# Nanobody mutations against an actinomycete nucleotidyltransferase-domain protein

The site on this target poses a mixed chemical problem. Its floor is greasy, built from leucines on a β-strand with a phenylalanine and more leucines nearby, but its rim is crowded with acidic side chains. A binder has to bury nonpolar surface in the middle while answering negative charge around the edge, and most of that work falls to one long loop.

The target is a polymerase nucleotidyl transferase domain-containing protein from Actinomycetes, possibly shown here as a single domain.

Target sequence: MDLSSPMDAVVPSLEGQILRVLAATSRPMTASTIVRLVHRGSAPGVRVALRRLAGVGTIINDRIGKQYQYQANREHAAWPAIQAVVDFANGFPAQLDAKISQTVRDGLAGWPEATGNNADVTCAVFGSLARGTADAESDIDLVLVVPDATPPDMAEALSERLTARVGAFTGNQVNVLLLTAGQRDDLIKRGDALVDSWRRDARTVHGPELLNTPEEN

The binder is a nanobody, numbered sequentially along the chain shown rather than by an antibody scheme.

Starting binder sequence: QVQLQESGGGLVQAGGSLRLTCALSERTLSMNAVGWFRQPPGKEREFVASLRLSNGSTHYTDSVKGRFTISRDNAENTLYLQMNSLKTEDTAVYYCAAAKQKYMSRPFLVKYWGQGTQVTVSS

This is the structural model for those sequences.
């Protein structure tokens, strides 16, 4: 799916974007305002989509003064379905972070206490998703940091769980960079280009912060 | 079971060219990235180039940009490293490598290694 436009997973059209814009307010809008807020397509293309939606009756087209204005028809039989799709699209970024965090927690539930439990595992998002530039072809880039004592098979199983569960949740390819704490520290010490990317963009979604040092001064 | 097998190493004069070849197994083709590392005499194994199997995107270490080209032949399951304008500093054992994730900047990120092929560049 296009992670920067979750609406497109259900309604991959100008009509979908128009409905999302109009669902956000009860105030009527002119076509020119809608063209600015949709951020895609041409002004003629948006006007064609507005006519289609008004023809179906899911939006109301009223003449107010010298201009037509448009608003959602919340009484339309389809409106509960439209609102559910809009709510999905608006809530998706938080749902994705929650899915990643929950997948990590679920995988950790079977770990022996001797391996440095839930408090010591970090998962963070980086790359195009963290920058807000992801599209339908973009990978989901995750970094997973486990304690040095973690058995390799357990760390790999957690990485594979993330790949499978987040992949199924999004339809996107998932790249998990699996590191021990020592390997992360080695990348930091050497000034690896990955660390520069993390400093710019990374967002921790589970556990301790990816790049924080405990000593400041 | 052999997952990666290199060939094409040898002795060449500075300014010359070589093409390294790596035969990829079916298991290696299920990986995310393939590439080349090298180990100069008395030094750590270092990243040279990578190719992402899903989309063909390539990455190079700075010292080889513009001189080396990584490519693959899908029909023959073969990875290539074309090395042009060779320098004495390019003298190393070259290793074919594969990784589960798209990042190959460090040796610990590599899942499968080849046996290595010697490249020697004489002045």
């Amino acid at each position: 799916m296009d992670l920067s436009s979750p609406m497109d997973a259900v309604v991959p059209s100008l009509e979908g974007q128009i409905l999302r814009v109009l669902a956000a307010t009860s105030r009527p809008m002119t076509a020119s305002t809608i063209v600015r807020l949709v951020h895609r397509g041409s002004a003629p293309g948006v006007r064609v989509a507005l006519r289609r939606l008004a023809g179906v009756g899911t939006i109301i087209n009223d003449r107010i003064g010298k201009q037509y204005q448009y608003q959602a028809n919340r009484e339309h039989a389809a409106w509960p379905a439209i609102q559910a799709v809009v709510d999905f699209a608006n809530g998706f970024p938080a749902q994705l972070d929650a899915k990643i965090s929950q997948t990590v927690r679920d995988g950790l539930a079977g770990w022996p206490e001797a391996t440095g439990n839930n408090a010591d595992v970090t998962c963070a998002v980086f790359g195009s998703l963290a920058r807000g530039t992801a599209d339908a072809e973009s990978d989901i880039d995750l970094v997973l940091v486990v304690p040095d004592a973690t058995p390799p098979d357990m760390a790999e199983a957690l990485s594979e769980r993330l790949t499978a569960r987040v992949g199924a949740f999004t339809g996107n390819q998932v790249n998990v960079l699996l590191l021990t704490a020592g390997q992360r520290d080695d990348l930091i010490k050497r000034g690896d280009a990955l660390v520069d990317s993390w400093r710019r963009d990374a967002r921790t979604v589970h556990g301790p912060e990816l790049l924080n040092t405990p000593e400041e001064n | 079971q052999v997952q990666l097998q290199e060939s094409g190493g040898g002795l060449v004069q500075a300014g010359g060219s070589l093409r390294l070849t790596c035969a990829l197994s079916e298991r290696t083709l299920s990986m995310n990235a393939v590439g080349w590392f090298r180990q100069p005499p008395g030094k750590e194994r270092e990243f040279v180039a990578s190719l992402r199997l899903s989309n063909g995107s390539t990455h190079y270490t700075d010292s080889v940009k513009g001189r080396f080209t990584i490519s693959r032949d899908n029909a023959e399951n073969t990875l290539y490293l074309q090395m042009n304008s060779l320098k004495t500093e390019d003298t190393a054992v070259y290793y074919c490598a594969a990784a589960k994730q798209k990042y190959m900047s460090r040796p610990f990120l590599v899942k499968y290694w080849g046996q290595g092929t010697q490249v020697t560049v004489s002045s």

All structures and binding effects on this page are computed; none has been measured in the laboratory.

In the starting model, CDR3 does most of the work. Binder Tyr103 and Phe108 cover the greasy floor: Tyr103 lies against target Phe126, Leu177 and Leu194, and Phe108 against Leu179, Gln183 and Leu187. Binder Lys100 pairs with target Glu156 and Glu160, Lys102 with Asp139 and Asp141, and Arg106 with Asp186. In CDR2, binder Arg52 pairs with target Asp139. Framework Glu44 reaches target Arg190, one of the few basic groups here.

## p.Ser105Leu

p.Ser105Leu likely makes the binder neither tighter nor looser than the starting design, which remains the best design so far. Ser105, in CDR3, hydrogen-bonds to target Asp192. Leu105 gives that up and rests on Phe126 and Leu194 instead. The modelled pose also shifts, losing the contacts of binder Asn32, Glu44 and Arg52 while Lys102 gains a salt bridge with Glu156. New nonpolar contact probably offsets the lost polar ones.

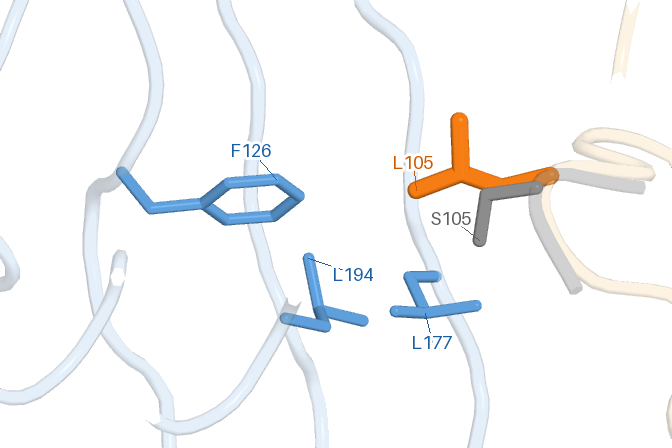
Close-up of p.Ser105Leu beside target Phe126, Leu177 and Leu194, with the old side chain gray, the new one orange and the target blue. In every panel, a dashed line is a polar contact in that particular model; a bond that most other predictions lack is treated as absent in the text.

## p.Lys102Arg

p.Lys102Arg, when placed in the starting design, is predicted to shift binding unfavorably, so it is not kept. Lys102 sits in CDR3 between target Asp139 and Asp141 and also lies against Asn175. Arginine keeps the positive charge, but the model finds no reliable placement for this design, so there are no new contacts to compare. Arginine's bulkier head group may fit less well in this spot.

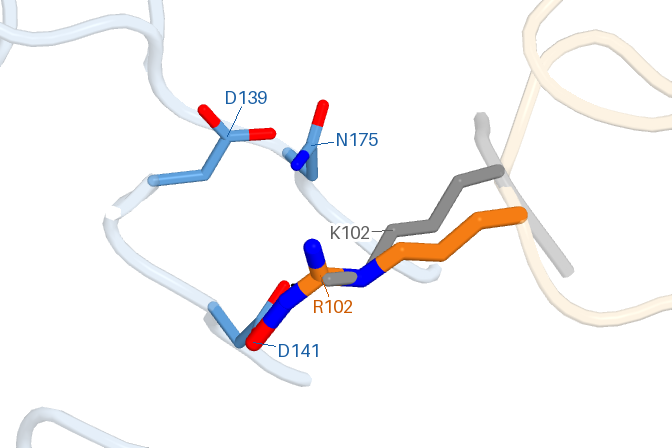
Close-up of p.Lys102Arg near target Asp139, Asp141 and Asn175.

## p.Gln101Phe/p.Tyr103Ile

For p.Gln101Phe/p.Tyr103Ile, the predicted affinity flag reads down, and by a large margin; the starting design stays in place. Gln101 lies against target Leu177, while Tyr103 covers Phe126, Leu177 and Leu194 and hydrogen-bonds to Asp141. The pair swaps a polar side chain for an aromatic one and an aromatic one for an aliphatic one. The variant's pose is unreliable, and this design alone cannot say which mutation does the harm.

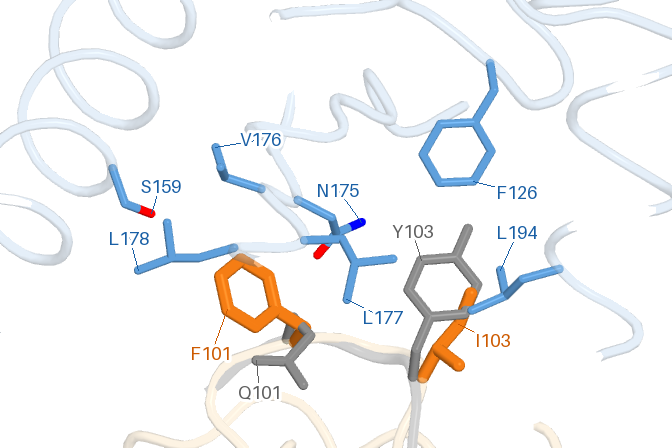
Close-up of p.Gln101Phe/p.Tyr103Ile around target Phe126, Asn175, Leu177 and Leu194.

## p.Phe108Ser

In this model, p.Phe108Ser appears to leave the binder far worse at binding the target, and the mutation is dropped. Phe108, late in CDR3, fills the space by target Leu179, Gln183 and Leu187. Serine is small and polar, so it probably cannot replace that nonpolar contact. No dependable pose emerges to show what the loop does instead.

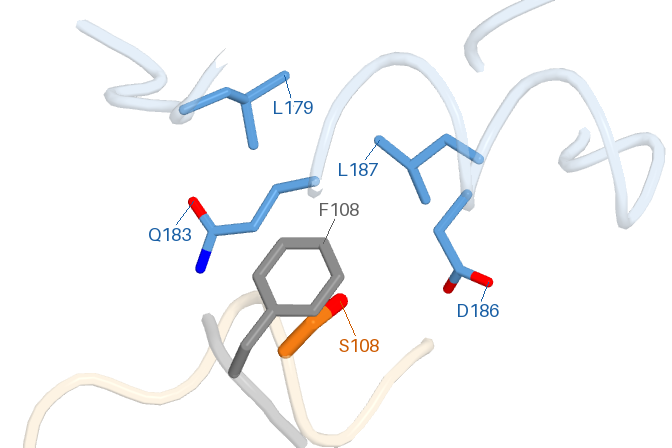
Close-up of p.Phe108Ser near target Leu179, Gln183, Asp186 and Leu187.

## p.Asn55Lys/p.Arg106Gln

Where p.Asn55Lys/p.Arg106Gln is made, this binder's predicted affinity climbs, and the double mutant becomes the best design so far. Asn55, in CDR2, has no steady contact with the target; Lys55 forms a salt bridge with Asp139 and hydrogen-bonds to the backbone of Glu137. In CDR3, Arg106 pairs with target Asp186 but also sits close to the like-charged Arg190. Gln106 trades this for a hydrogen bond to Asp192. The new positive charge beside acids and the relief of repulsion could both help, but the two effects are not separated.

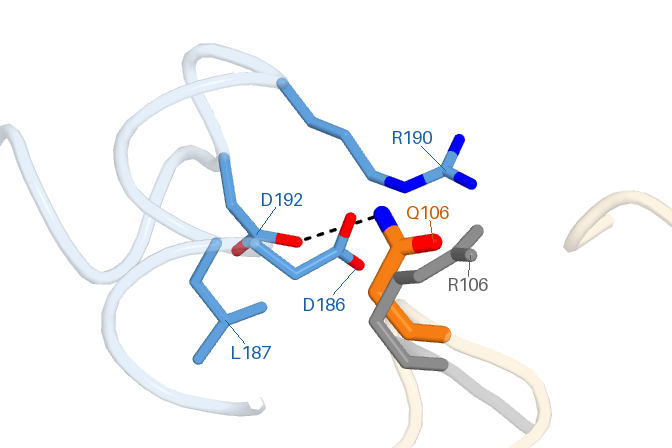
Close-up of the p.Arg106Gln half of the double mutation, near target Asp186, Leu187, Arg190 and Asp192.

## p.Tyr103Leu

With p.Tyr103Leu installed, the binder is expected to prove far inferior to the Lys55/Gln106 design, which stays the best design so far. Tyr103 still spans target Phe126, Leu177 and Leu194 there. Leucine is nonpolar too, but it is smaller and lacks the aromatic ring, so it likely covers less of this patch. The pose is too uncertain to read contacts from.

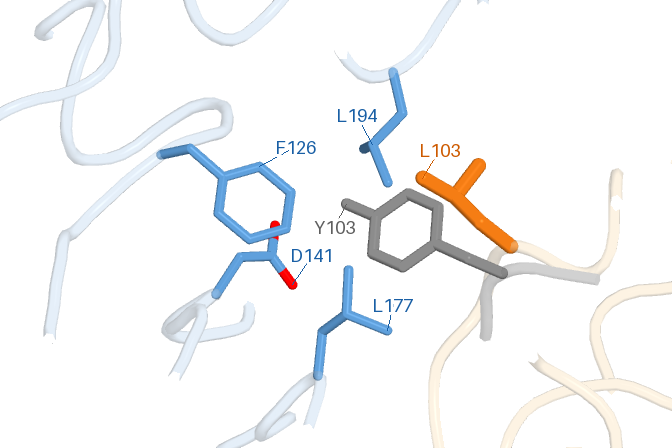
Close-up of p.Tyr103Leu near target Phe126, Asp141, Leu177 and Leu194.

## p.Gln101Glu/p.Tyr103Arg

p.Gln101Glu/p.Tyr103Arg likely makes a much looser binder than the best design so far, which is unchanged. Both positions face target Leu177, and Tyr103 also touches Phe126 and Leu194. The pair places two charged side chains against a largely nonpolar surface, a probable cost in lost water contact. The model settles on no clear pose, and the blame cannot be divided between the two.

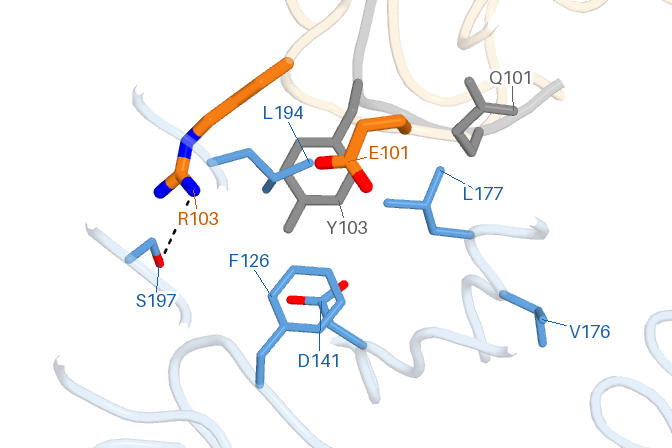
Close-up of p.Gln101Glu/p.Tyr103Arg around target Phe126, Asp141, Leu177 and Leu194.

## p.Leu109Gly

p.Leu109Gly, when placed in the best design so far, is predicted to shift binding strongly in the unfavorable direction, and it is not carried forward. Leu109, at the end of CDR3, makes only marginal contact with target Leu177 and Leu179, so its contacts do not explain so large an effect. Glycine adds backbone flexibility, which may loosen the loop, but the uncertain pose cannot confirm this.

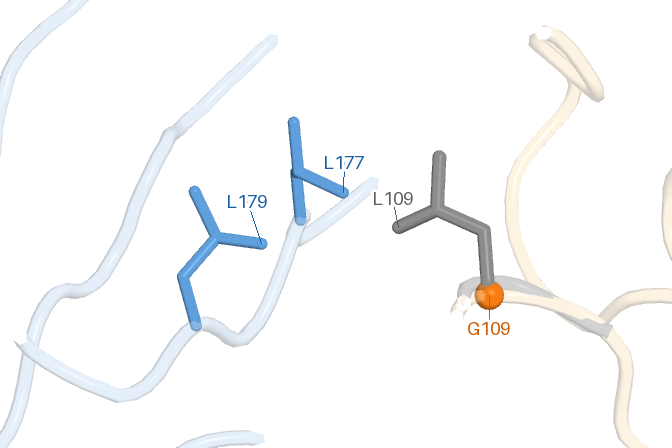
Close-up of p.Leu109Gly near target Leu177 and Leu179.

## p.Arg52Lys

For p.Arg52Lys, the predicted affinity flag reads down, and Arg52 stays. In CDR2, Arg52 forms a salt bridge with target Asp139. Lys52 carries the same charge but makes no steady contact with the target. The likely cost is a lost interaction with nothing gained in its place.

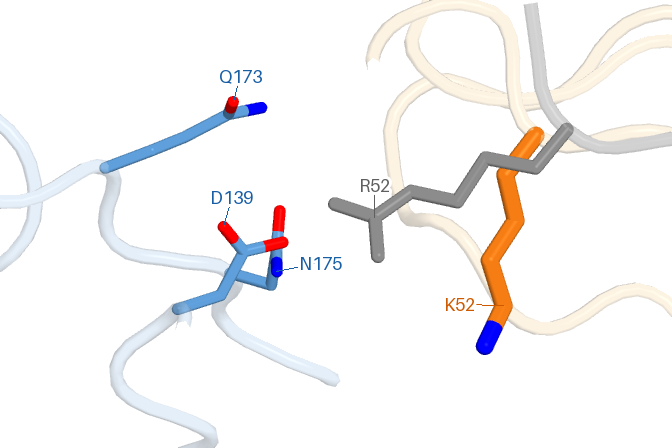
Close-up of p.Arg52Lys near target Asp139, Gln173 and Asn175.

## p.Tyr103Phe

In this model, p.Tyr103Phe appears to leave the binder no better or worse at binding the target, and the best design so far keeps its tyrosine. Phe103 rests on the same target residues as Tyr103: Phe126, Leu177 and Leu194. The mutation removes only the hydroxyl, which suggests that the ring matters more than the polar group.

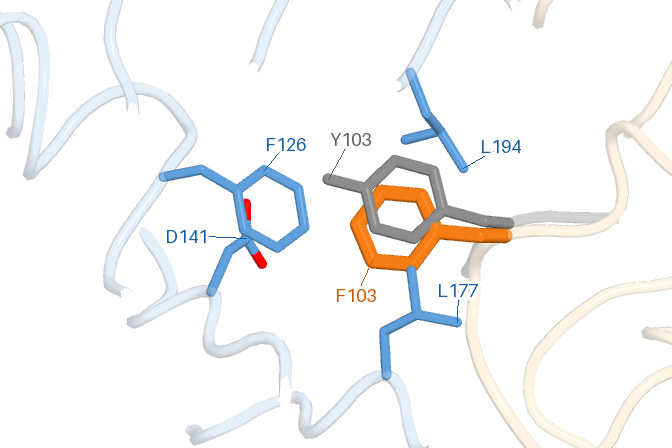
Close-up of p.Tyr103Phe near target Phe126, Asp141, Leu177 and Leu194.

## p.Tyr103Ile

Where p.Tyr103Ile is made, this binder's predicted affinity slips, and the mutation is set aside. Ile103 still touches target Phe126 and Leu194 but loses the contact with Leu177 that tyrosine makes. A smaller, nonaromatic side chain probably leaves part of the greasy patch uncovered.

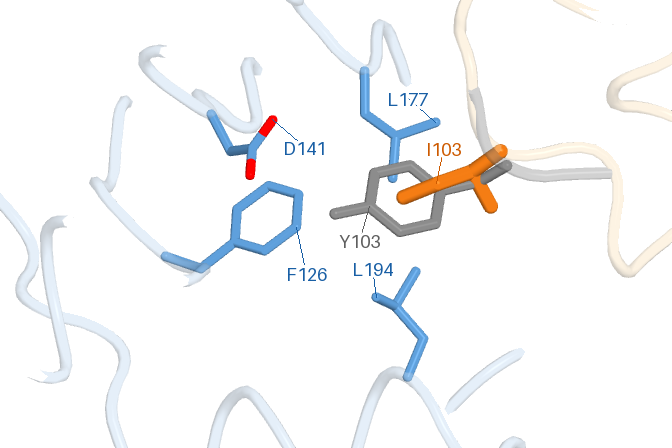
Close-up of p.Tyr103Ile near target Phe126, Asp141, Leu177 and Leu194.

## p.Ser105Tyr

With p.Ser105Tyr installed, the binder is predicted to prove inferior, so Ser105 remains. The serine's hydrogen bond to target Asp192 disappears, and Tyr105 has only glancing contact with that same residue. The added bulk apparently finds no nonpolar partner to repay the loss.

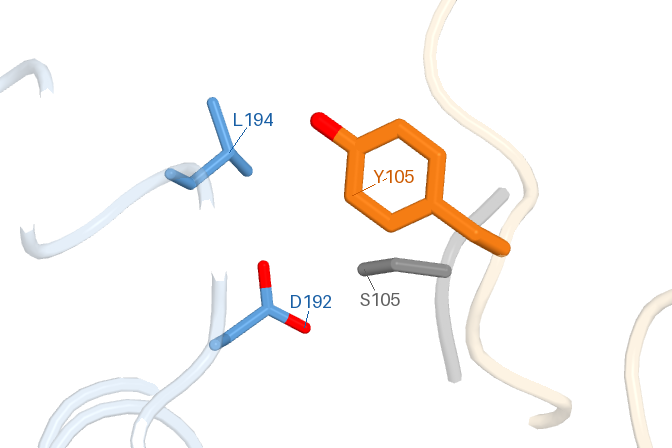
Close-up of p.Ser105Tyr near target Asp192 and Leu194.

## p.Ser105Ala/p.Phe108Leu

p.Ser105Ala/p.Phe108Leu likely makes a looser binder than the best design so far, which again stands. Ala105 has no steady contact with the target, so the hydrogen bond to Asp192 is gone. Leu108 keeps Gln183 and Leu187 but loses Leu179. Lost polarity at one position and lost ring surface at the other may both contribute; their shares are unknown.

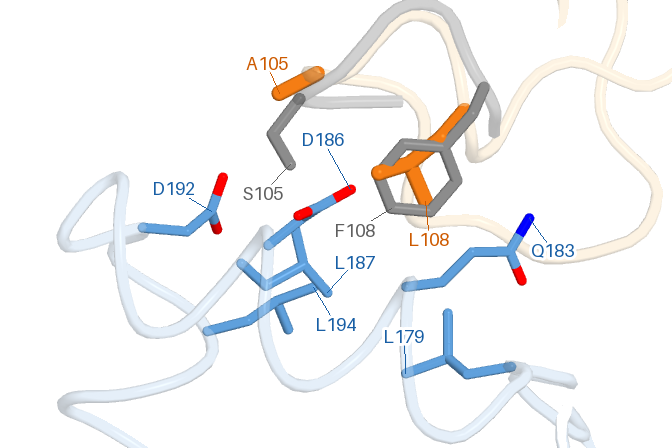
Close-up of p.Ser105Ala/p.Phe108Leu near target Leu179, Gln183, Leu187 and Asp192.

## p.Lys55Asp

p.Lys55Asp, when placed in the best design so far, is predicted to shift binding unfavorably, so Lys55 is retained. Lysine bridges to target Asp139 and hydrogen-bonds to the backbone of Glu137; Asp55 does neither, and binder Arg52 loses its own salt bridge with Asp139. Putting a negative charge beside target acids probably causes repulsion.

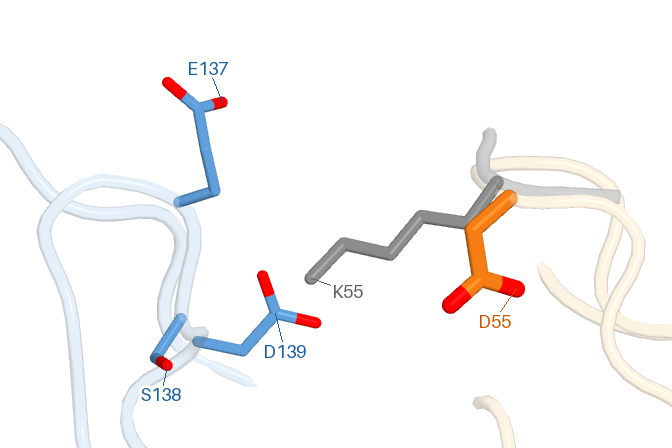
Close-up of p.Lys55Asp near target Glu137, Ser138 and Asp139.

## p.Tyr103Ser

For p.Tyr103Ser, the predicted affinity flag reads sharply down, and Tyr103 stays. Serine replaces a broad aromatic side chain facing target Phe126, Leu177 and Leu194 with a small polar one. It is probably too short and too polar to cover them, although the model offers no trustworthy pose to check.

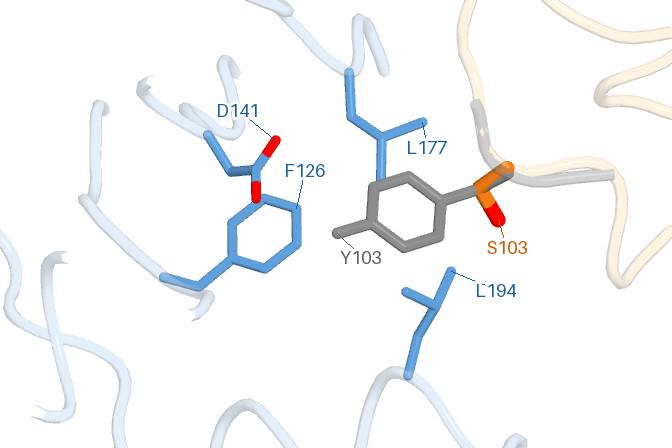
Close-up of p.Tyr103Ser near target Phe126, Asp141, Leu177 and Leu194.

## p.Tyr103Trp

In this model, p.Tyr103Trp appears to leave the binder better at binding the target, and it joins Lys55 and Gln106 in the best design so far. Trp103 keeps tyrosine's contacts with target Phe126, Leu177 and Leu194 and adds Asp141 and Asn175. The larger aromatic surface likely accounts for the gain.

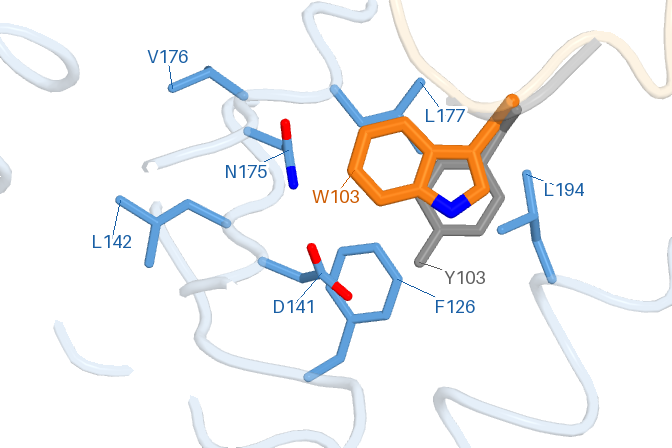
Close-up of p.Tyr103Trp near target Phe126, Asp141, Asn175, Leu177 and Leu194.

## p.Arg52Phe

Where p.Arg52Phe is made, this binder's predicted affinity climbs, and the mutation is carried into the best design so far. Arg52 gives up its salt bridge with target Asp139, and Phe52 lies against Asn175 instead. Elsewhere, binder Ser54 gains a hydrogen bond to Gln173, and Gln101 gains one to the backbone of Leu178. These new contacts together probably outweigh the lost charge pair.

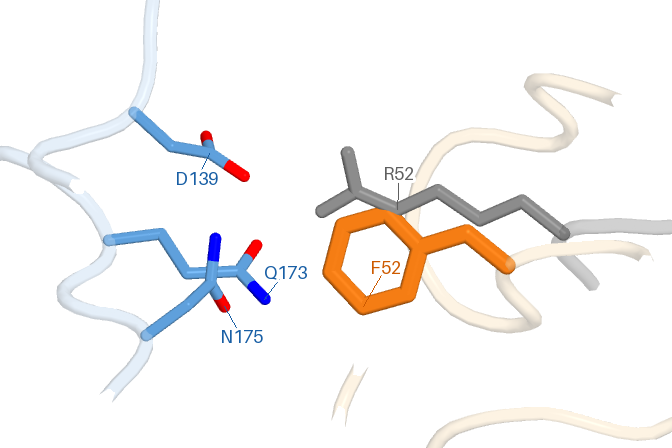
Close-up of p.Arg52Phe near target Asp139, Gln173 and Asn175.

## The final design

The overall best is the last design above, which combines p.Arg52Phe, p.Asn55Lys, p.Tyr103Trp and p.Arg106Gln. It is predicted to bind far better than the starting design, with moderate confidence in the modelled interface.

Final binder sequence: QVQLQESGGGLVQAGGSLRLTCALSERTLSMNAVGWFRQPPGKEREFVASLFLSKGSTHYTDSVKGRFTISRDNAENTLYLQMNSLKTEDTAVYYCAAAKQKWMSQPFLVKYWGQGTQVTVSS

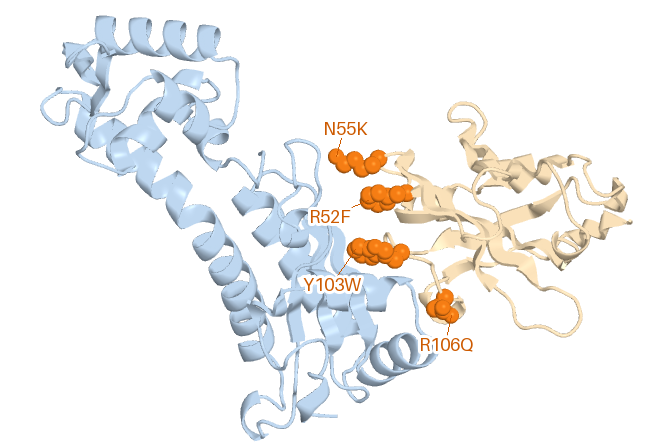
The whole final complex, with the target pale blue, the binder pale orange and the side chains that differ from the start shown as orange spheres.

## What this target wants from a binder

The predictions favor a large aromatic side chain at binder position 103, over target Phe126, Leu177 and Leu194. Tryptophan does best, tyrosine and phenylalanine are about equal, isoleucine is worse, and leucine and serine are far worse. Position 108 also favors an aromatic: serine is far worse than phenylalanine, while the evidence against leucine is clouded by the alanine that came with it.

Around the acidic rim, lysine suits position 102, and arginine is not an equal substitute. Position 55 favors lysine near target Glu137 and Asp139, and aspartate there is best avoided. Charge is not essential at position 52, where phenylalanine is favored over arginine, and arginine over lysine.

At position 105, serine's small polar side chain works well beside target Asp192. Tyrosine is worse, and leucine merely breaks even in the starting design. Glutamine at 106 is promising, but it was only tested together with Lys55. Leucine at 109 is worth keeping despite its slight contacts. Gln101 was never changed alone, and Lys100 and Glu44 were not changed at all, so their salt bridges and hydrogen bonds are reasonable to preserve but remain untested.